The target is an NlpC/P60 domain-containing protein from Hyphomicrobiales.

Target sequence: MPDRLSAWQLEAFSRLIGAPYDPENRAPGFHCWGAFCAAQEILGRAGFPEFVPDSMTNRARIAALTGHPERGRWREIAAPEHGCAVLMGRSSLPIHIGCWLAIDGGGVLHAVPGPGVVFETLSRLRLASWRCITFHLPV

Starting nanobody, numbered sequentially along the chain: QVQLVETGGGLVQPGGSLRLSCTASGFTLSKYANTWYRQAPGKQRELVAVILRYIDDSNYTDSVRGRFTISRDNTKNMVYLQMNSLKPEDTAVYYCNVMGGDSWGQGTQVTVSS

Predicted starting complex, target first:
């Protein structure tokens, strides 16, 4: 994917950022997987399967993110690249997902309870106690 | 096997209207962002319109903005392109696809004769 966003993509992301959080991904709200899929769609990638709602327990979310059929088709990368998936956990097991965008020095677009869909730097994510952050690209 | 079928093209005078339809077999269109492209003779295929799945938003190339409207009917597994105020430069074969798709249907010819 190109690192630069088109004018249309920037407009689409500006409409996605600020959308409310909804653990059931009900319009107009997003849960973490839904926001990730919306971001991928704006970047021209699609075909991601449905996930369980964020309202489920952390155990269920870990199982969905680690056992997800699409996960076997992603490779982990050492540093973030434009459009990659960002898996986040309070421990080594992920409970949250976002999308890396190479804008404004780089950051993660993700849906967060409270503020909704936001764009945050890695420094801000670590201050928010996301201790394990890994980056993944589809193969 | 995945197939896309475009219909609704035809011959129309400048200022006229046409409504194109897209159907798919072998998959569900509403699981993807949907696109319309067009290809005029001797030119590259160009994106005309996109309708996003997740944020219920649409976008258009500048030459058709305000004249064309993409929409979909998820209950019928159909995507549409409403084409108003048609101009001779809109003459092309029109193709639907899903975002990122690399399989193309036969397209539907739109001819705007002055």
């Amino acid at each position: 994917m190109p690192d630069r966003l088109s004018a249309w993509q920037l407009e689409a992301f500006s409409r996605l950022i600020g959308a409310p959080y909804d653990p059931e991904n009900r319009a107009p709200g997003f849960h973490c997987w839904g926001a990730f899929c919306a971001a991928q769609e704006i970047l021209g990638r699609a075909g991601f399967p449905e996930f369980v709602p964020d309202s489920m327990t952390n155990r269920a979310r870990i199982a969905a993110l680690t056992g997800h059929p699409e996960r076997g088709r992603w490779r982990e990368i050492a540093a973030p690249e434009h459009g990659c998936a960002v898996l986040m956990g309070r421990s080594s097991l992920p409970i949250h997902i976002g999308c890396w965008l190479a804008i404004d020095g780089g950051g993660v677009l993700h849906a967060v309870p409270g503020p909704g869909v936001v764009f945050e730097t890695l420094s801000r994510l670590r201050l928010a106690s996301w201790r394990c952050i890994t980056f993944h690209l589809p193969v | 096997q995945v197939q896309l079928v475009e219909t609704g093209g035809g011959l129309v005078q400048p200022g006229g209207s046409l409504r194109l339809s897209c159907t798919a077999s072998g998959f569900t269109l509403s699981k993807y962002a949907n696109t319309w492209y067009r290809q005029a003779p001797g030119k590259q295929r160009e994106l005309v319109a996109v309708i996003l799945r997740y944020i219920d938003d649409s976008n258009y190339t500048d030459s058709v903005r305000g004249r064309f409207t993409i929409s979909r009917d998820n209950t019928k597994n159909m995507v549409y392109l409403q084409m108003n105020s048609l101009k001779p430069e809109d003459t092309a074969v029109y193709y639907c696809n899903v975002m990122g798709g690399d399989s193309w249907g036969q397209g539907t010819q739109v001819t705007v004769s002055s």

All structures and outcomes here are model predictions, and experiments could tell a different story.

Round one tries Y54→M in CDR2, which leaves the binder's predicted hold on the target about as it was. The starting design has no reliable pose, while M54 settles against the target's F30, G34, C37, A38 and E41, with its backbone hydrogen-bonded to E41. Those contacts bring no clear gain, so the starting design remains the template, the best design so far.

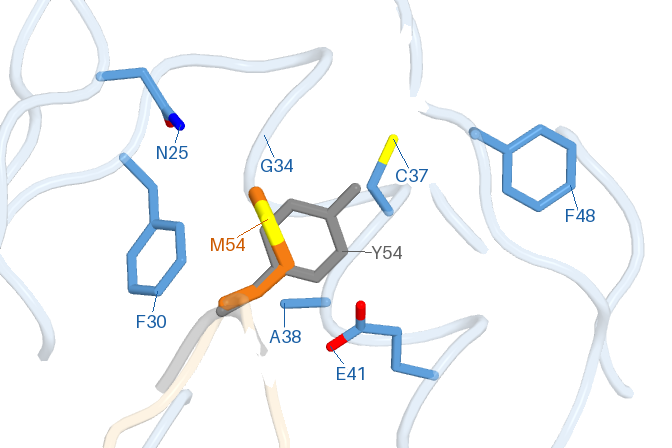
Y54→M near the target's F30, C37, A38 and E41, with the old side chain gray, the new one orange and target residues blue. Throughout, dashed lines are the polar contacts of just the one model drawn; some don't hold up in repeat predictions, and the text doesn't count them.

With D57→N in place, also in CDR2, predicted binding rises. The binder now has a credible pose, with N57 grazing the target's W8, E11, A12 and R15. Removing a negative charge near E11 may help, though such light contacts explain little. This becomes the template.

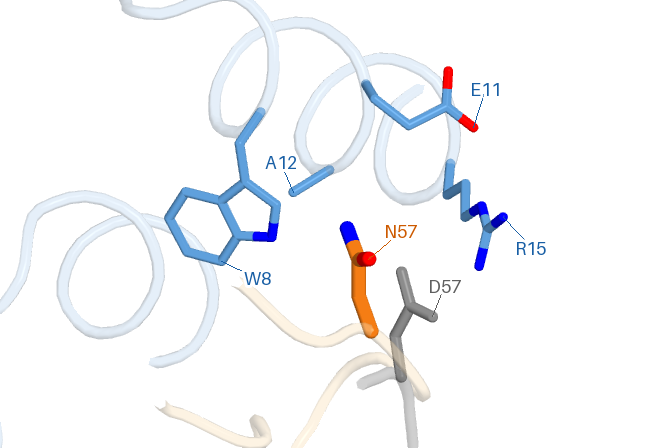
D57→N beside the target's W8, E11, A12 and R15.

When Y54→K is applied, binding is expected to weaken. The template's tyrosine rests on the target's helical C37, A38 and E41, and its backbone bonds to E41. With lysine the pose becomes uncertain, despite a charge that could complement the glutamate.

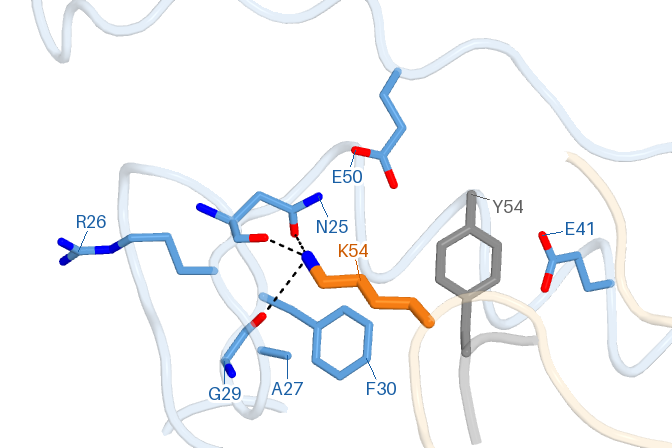
Y54→K with the target's N25, F30, E41 and E50.

Together, Y54→S, I55→L and the CDR3 mutation G100→D push predicted binding sharply downward. In the template, Y54 covers its helical patch, I55 leans on the target's L16 and F30, and G100 has no consistent partner. The variant has no dependable pose, and no single mutation can be blamed.

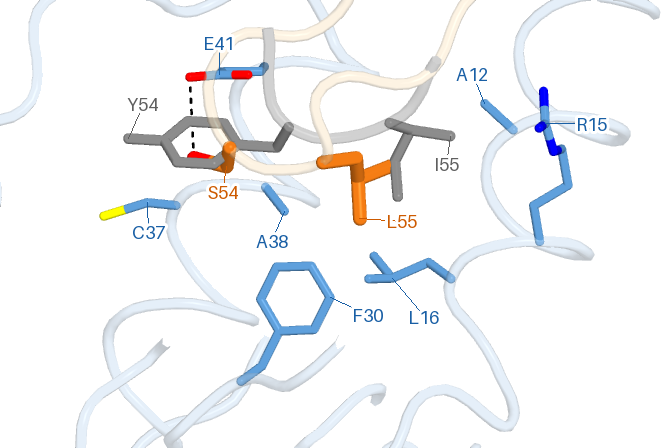
Y54→S and I55→L near the target's L16, F30, A38 and E41.

As for Y54→S alone, predicted binding suffers, though less severely. The pose is again unresolved, which suggests that this template relies on the ring's contact with the target's C37, A38 and E41. N57 remains the only change kept.

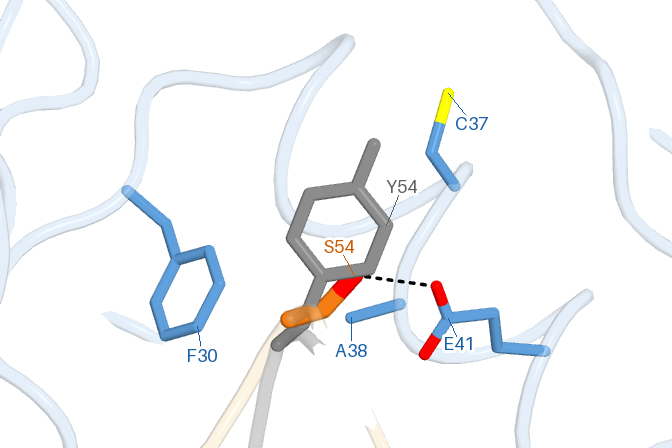
Y54→S beside the target's F30, C37, A38 and E41.

The next round combines A33→G in CDR1, N57→T and M99→V in CDR3, leaving the predicted hold much tighter. A33 lay against the target's E41, whereas G33 offers it a backbone hydrogen bond. V99 contacts the target's E41 and G44 where methionine reached G44 and A46, and T57 only brushes R15.

Elsewhere, the binder's L47 and L52 gain contacts with the target's W8 and I42 respectively, while S58 loses its backbone bond to W8. Smaller side chains may let the binder sit closer, but the credit belongs to the set. All three enter the template.

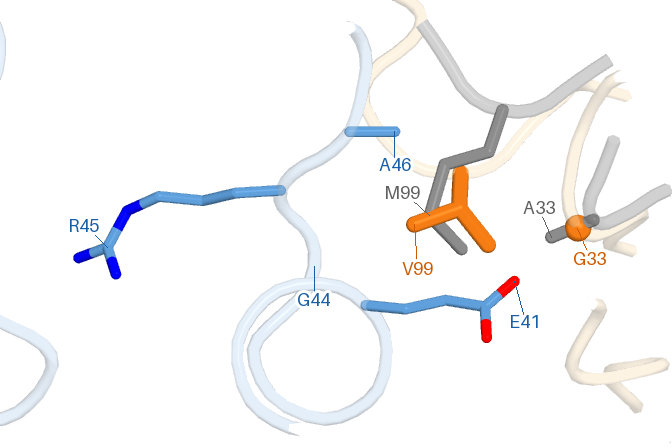
M99→V and A33→G around the target's E41, G44, R45 and A46.

With R53→S in CDR2, V99→M and G100→D in place, modelled binding falls. S53 keeps the backbone bond to the target's E41 and adds another hydrogen bond, but gives up arginine's salt bridge to the target's E50. M99 touches the same residues as valine. D100 lies against the target's R45 and A46, losing glycine's backbone-to-backbone bond with G44. The binder's L52 also leaves I42, so several losses could contribute.

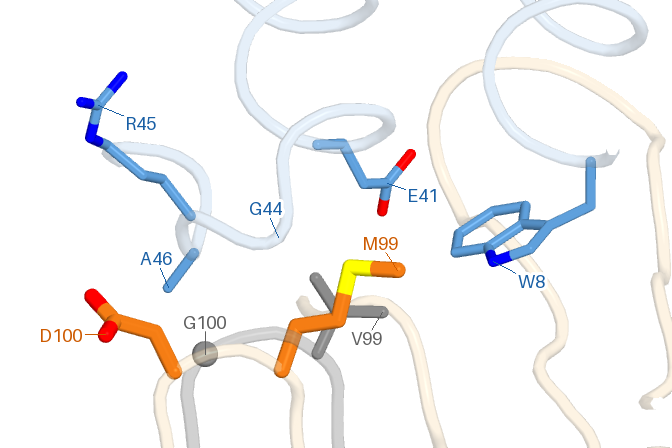
V99→M and G100→D with the target's E41, G44, R45 and A46.

When G100→S is applied alone, binding should weaken. Serine meets the target's R45, but the G44 bond and L52's contact with I42 disappear again, and a new hydrogen bond from the binder's T57 to R15 does not compensate. In this template, glycine may let CDR3 fit the target's loop more closely.

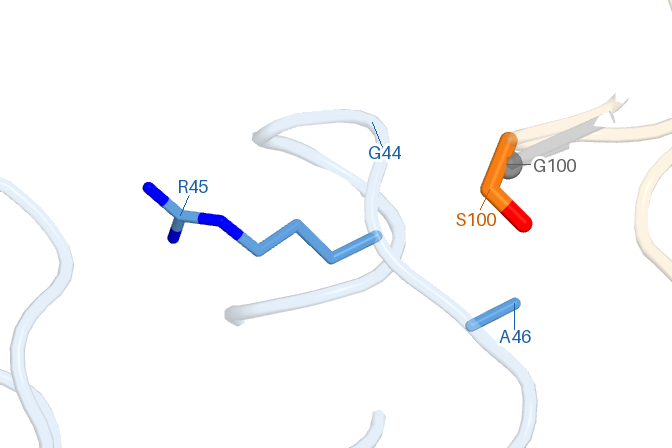
G100→S beside the target's G44, R45 and A46.

On its own, I55→L pushes predicted binding upward. Isoleucine here touches the target's I42, while leucine reaches A12, L16 and F30. Both are hydrophobic, so shape is the likely difference: leucine branches farther from the backbone and seems to fill this nonpolar patch better. A mutation that earlier came in a losing combination now joins the template.

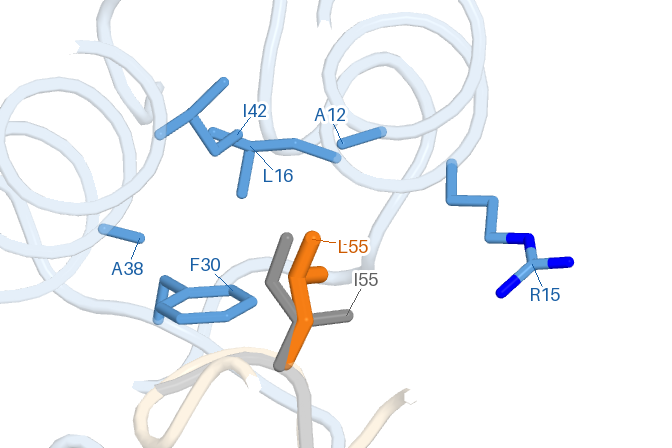
I55→L among the target's A12, L16, F30 and I42.

With the trio R53→K, D56→G and G100→D, predicted binding is essentially unaffected. K53 preserves the backbone bond to the target's E41, and CDR2 position 56 has no steady partner either way. G100 only skims the target's G44 and A46 in this template, so it may have less to lose. D100 contacts R45 and A46 and bonds to the A46 backbone, but the template stays.

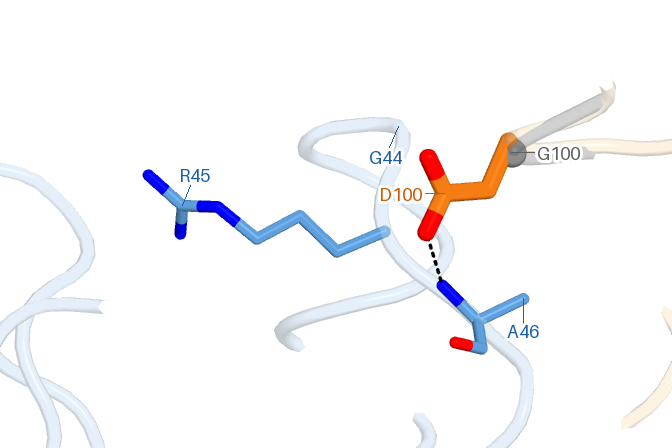
G100→D next to the target's G44, R45 and A46.

Combining R53→S, L55→Q and T57→D leaves the modelled hold far looser. New polar contacts appear: S53 adds a bond to the target's E41, Q55 bonds to the P28 backbone, and D57 forms a salt bridge with R15. But position 55 abandons the target's A12 and L16, and the pose shifts. The binder's Y54 trades C37 and E41 for F30 and I42, while its Y32 picks up A46. The new bonds apparently cannot repay the disrupted fit.

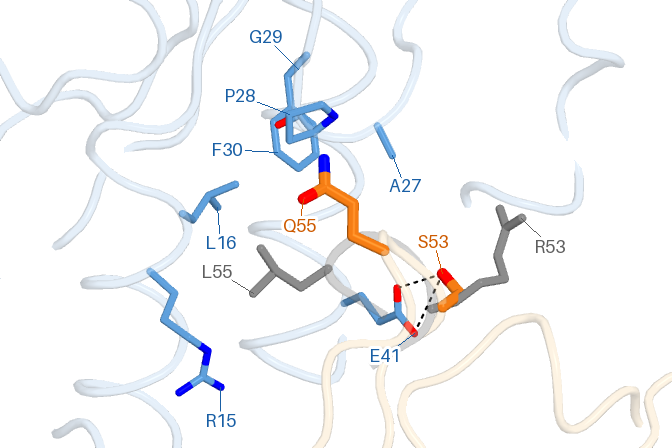
L55→Q and R53→S near the target's R15, L16, P28, F30 and E41.

With R53→I in place, predicted binding stays level. Isoleucine makes the same backbone bond to the target's E41 as arginine, so this template seems not to need the positive charge.

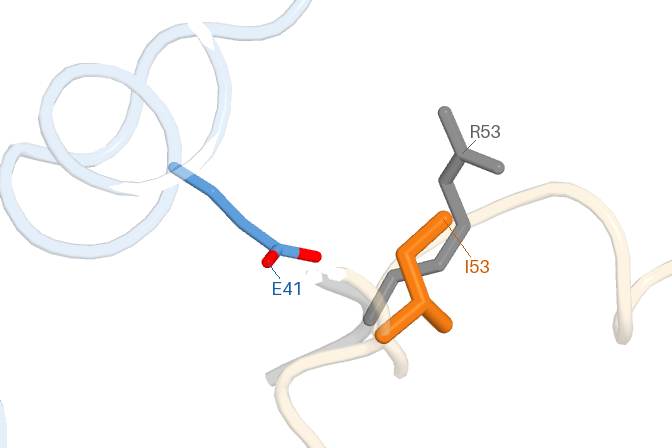
R53→I beside the target's E41.

When R53→K is applied alone, binding is expected to persist much as before. The bond to the target's E41 survives again, as befits a contact made by the main chain. Neither substitution is kept.

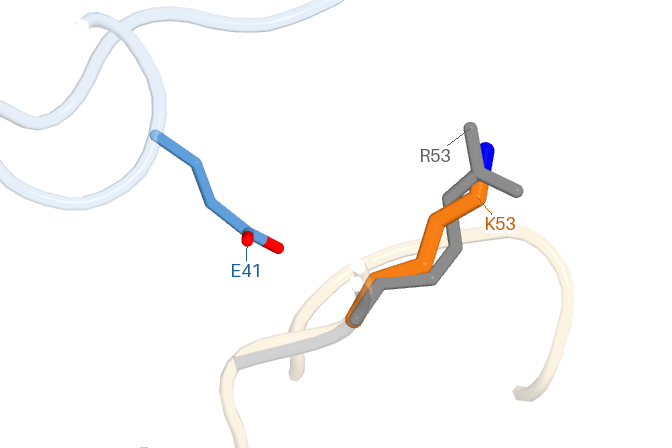
R53→K beside the target's E41.

Together, G33→N, Y54→F and T57→Y push predicted binding steeply downward. The template has backbone bonds from G33 and Y54 to the target's E41 and a light touch from T57 on R15, but the variant has no trustworthy pose. Added bulk at 33 or 57 could crowd the interface, though the effects cannot be separated.

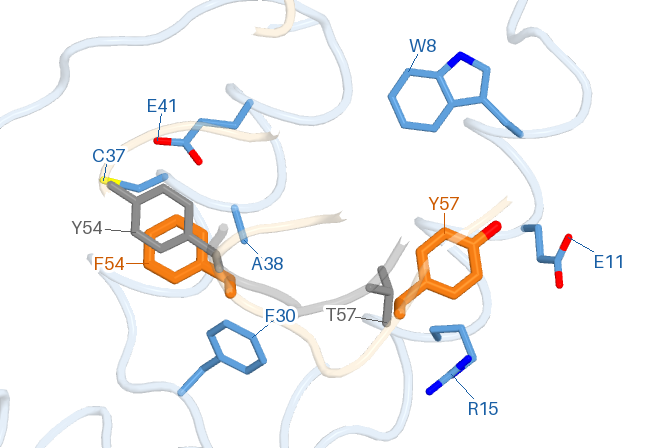
Y54→F and T57→Y with the target's W8, R15, C37, A38 and E41.

When Y54→S returns on the current template, predicted binding is largely unaffected. Serine loses the target's C37 but still touches A38, keeps the backbone bond to E41 and adds a second hydrogen bond there. The same mutation hurt earlier, so the contacts gained since may now hold the pose without the ring. With no gain, tyrosine stays.

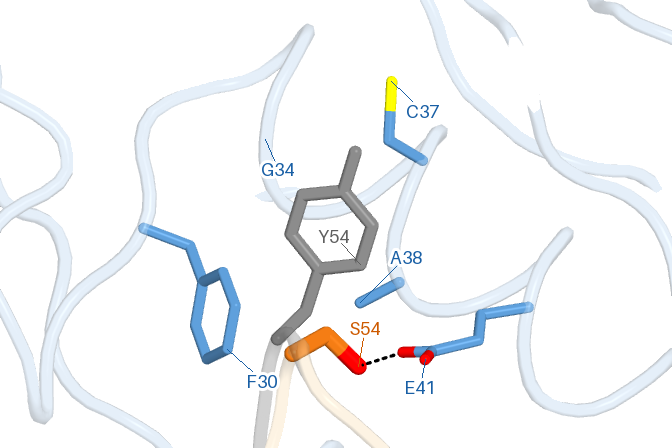
Y54→S near the target's C37, A38 and E41.

Y32→F in CDR1, with L52→F and Y54→M in CDR2, leaves the predicted hold much looser. F32 grazes the target's E41 just as tyrosine did, and M54 keeps the partners of Y54. The visible change is at 52, where phenylalanine retains the target's E41 and I42 but swaps W8 for A12. Losing that tryptophan contact is a plausible cause, though it is not tested alone.

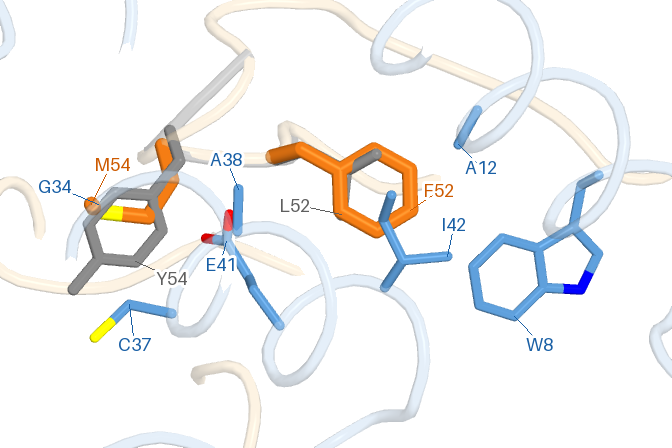
Y54→M and L52→F among the target's W8, A12, C37, E41 and I42.

With N34→T in CDR1, modelled binding stays level. Neither residue makes a lasting contact with the target, and the template is unchanged.

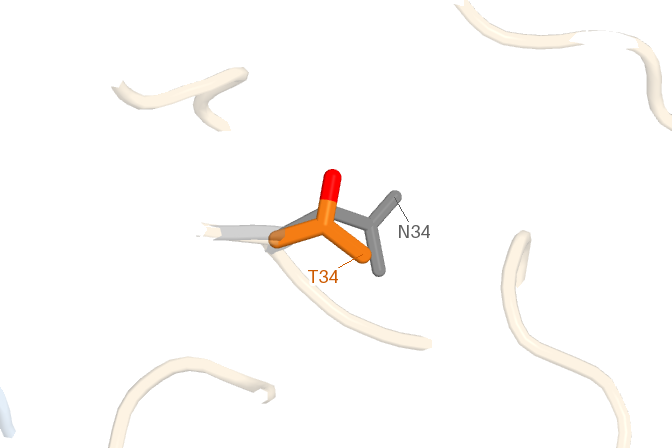
N34→T, with no target residue close enough to be drawn.

The best design overall carries A33→G, I55→L, D57→T (by way of asparagine) and M99→V. It has a confidently modelled interface and is predicted to bind far better than the start.

Final sequence: QVQLVETGGGLVQPGGSLRLSCTASGFTLSKYGNTWYRQAPGKQRELVAVILRYLDTSNYTDSVRGRFTISRDNTKNMVYLQMNSLKPEDTAVYYCNVVGGDSWGQGTQVTVSS

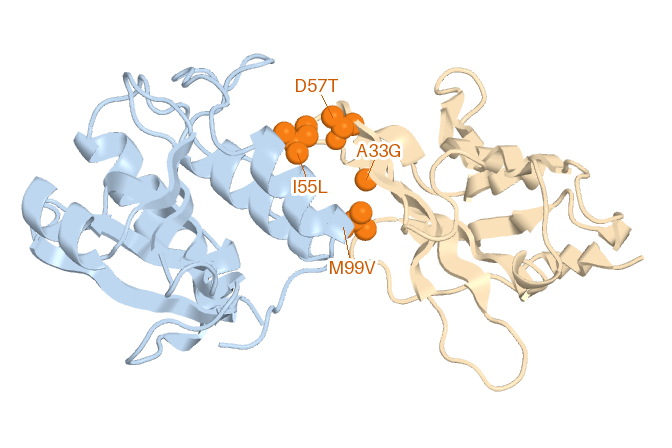
The final complex, with the target pale blue, the binder pale orange and side chains that differ from the start as orange spheres.

For this target, the predictions favor backbone hydrogen bonds surrounded by well-fitted hydrophobic side chains. The target's E41 is the hub, bonded to the main chain of binder positions 33, 53 and 54. Glycine at 33 and valine at 99 suit this area, although they arrived as part of a set. Position 53 accepts arginine, lysine or isoleucine. Tyrosine at 54 covers the target's C37 and A38, and serine matches it only in the more developed interface.

The target's W8 is met by the binder's L47, V50, L52 and N59, with L52 also reaching I42, and the framework's R65 forms a salt bridge with the target's E11. The clearest side-chain preference is leucine at 55, against the target's A12, L16 and F30. At 57, the models favor a modest, neutral residue, and at 100 nothing tried beats glycine.

The predictions argue against lysine at 54 and, less certainly because they came in combinations, against extra bulk at 33, 52 or 57 and a polar residue at 55. They also warn against giving up a good hydrophobic fit for an extra hydrogen bond or salt bridge.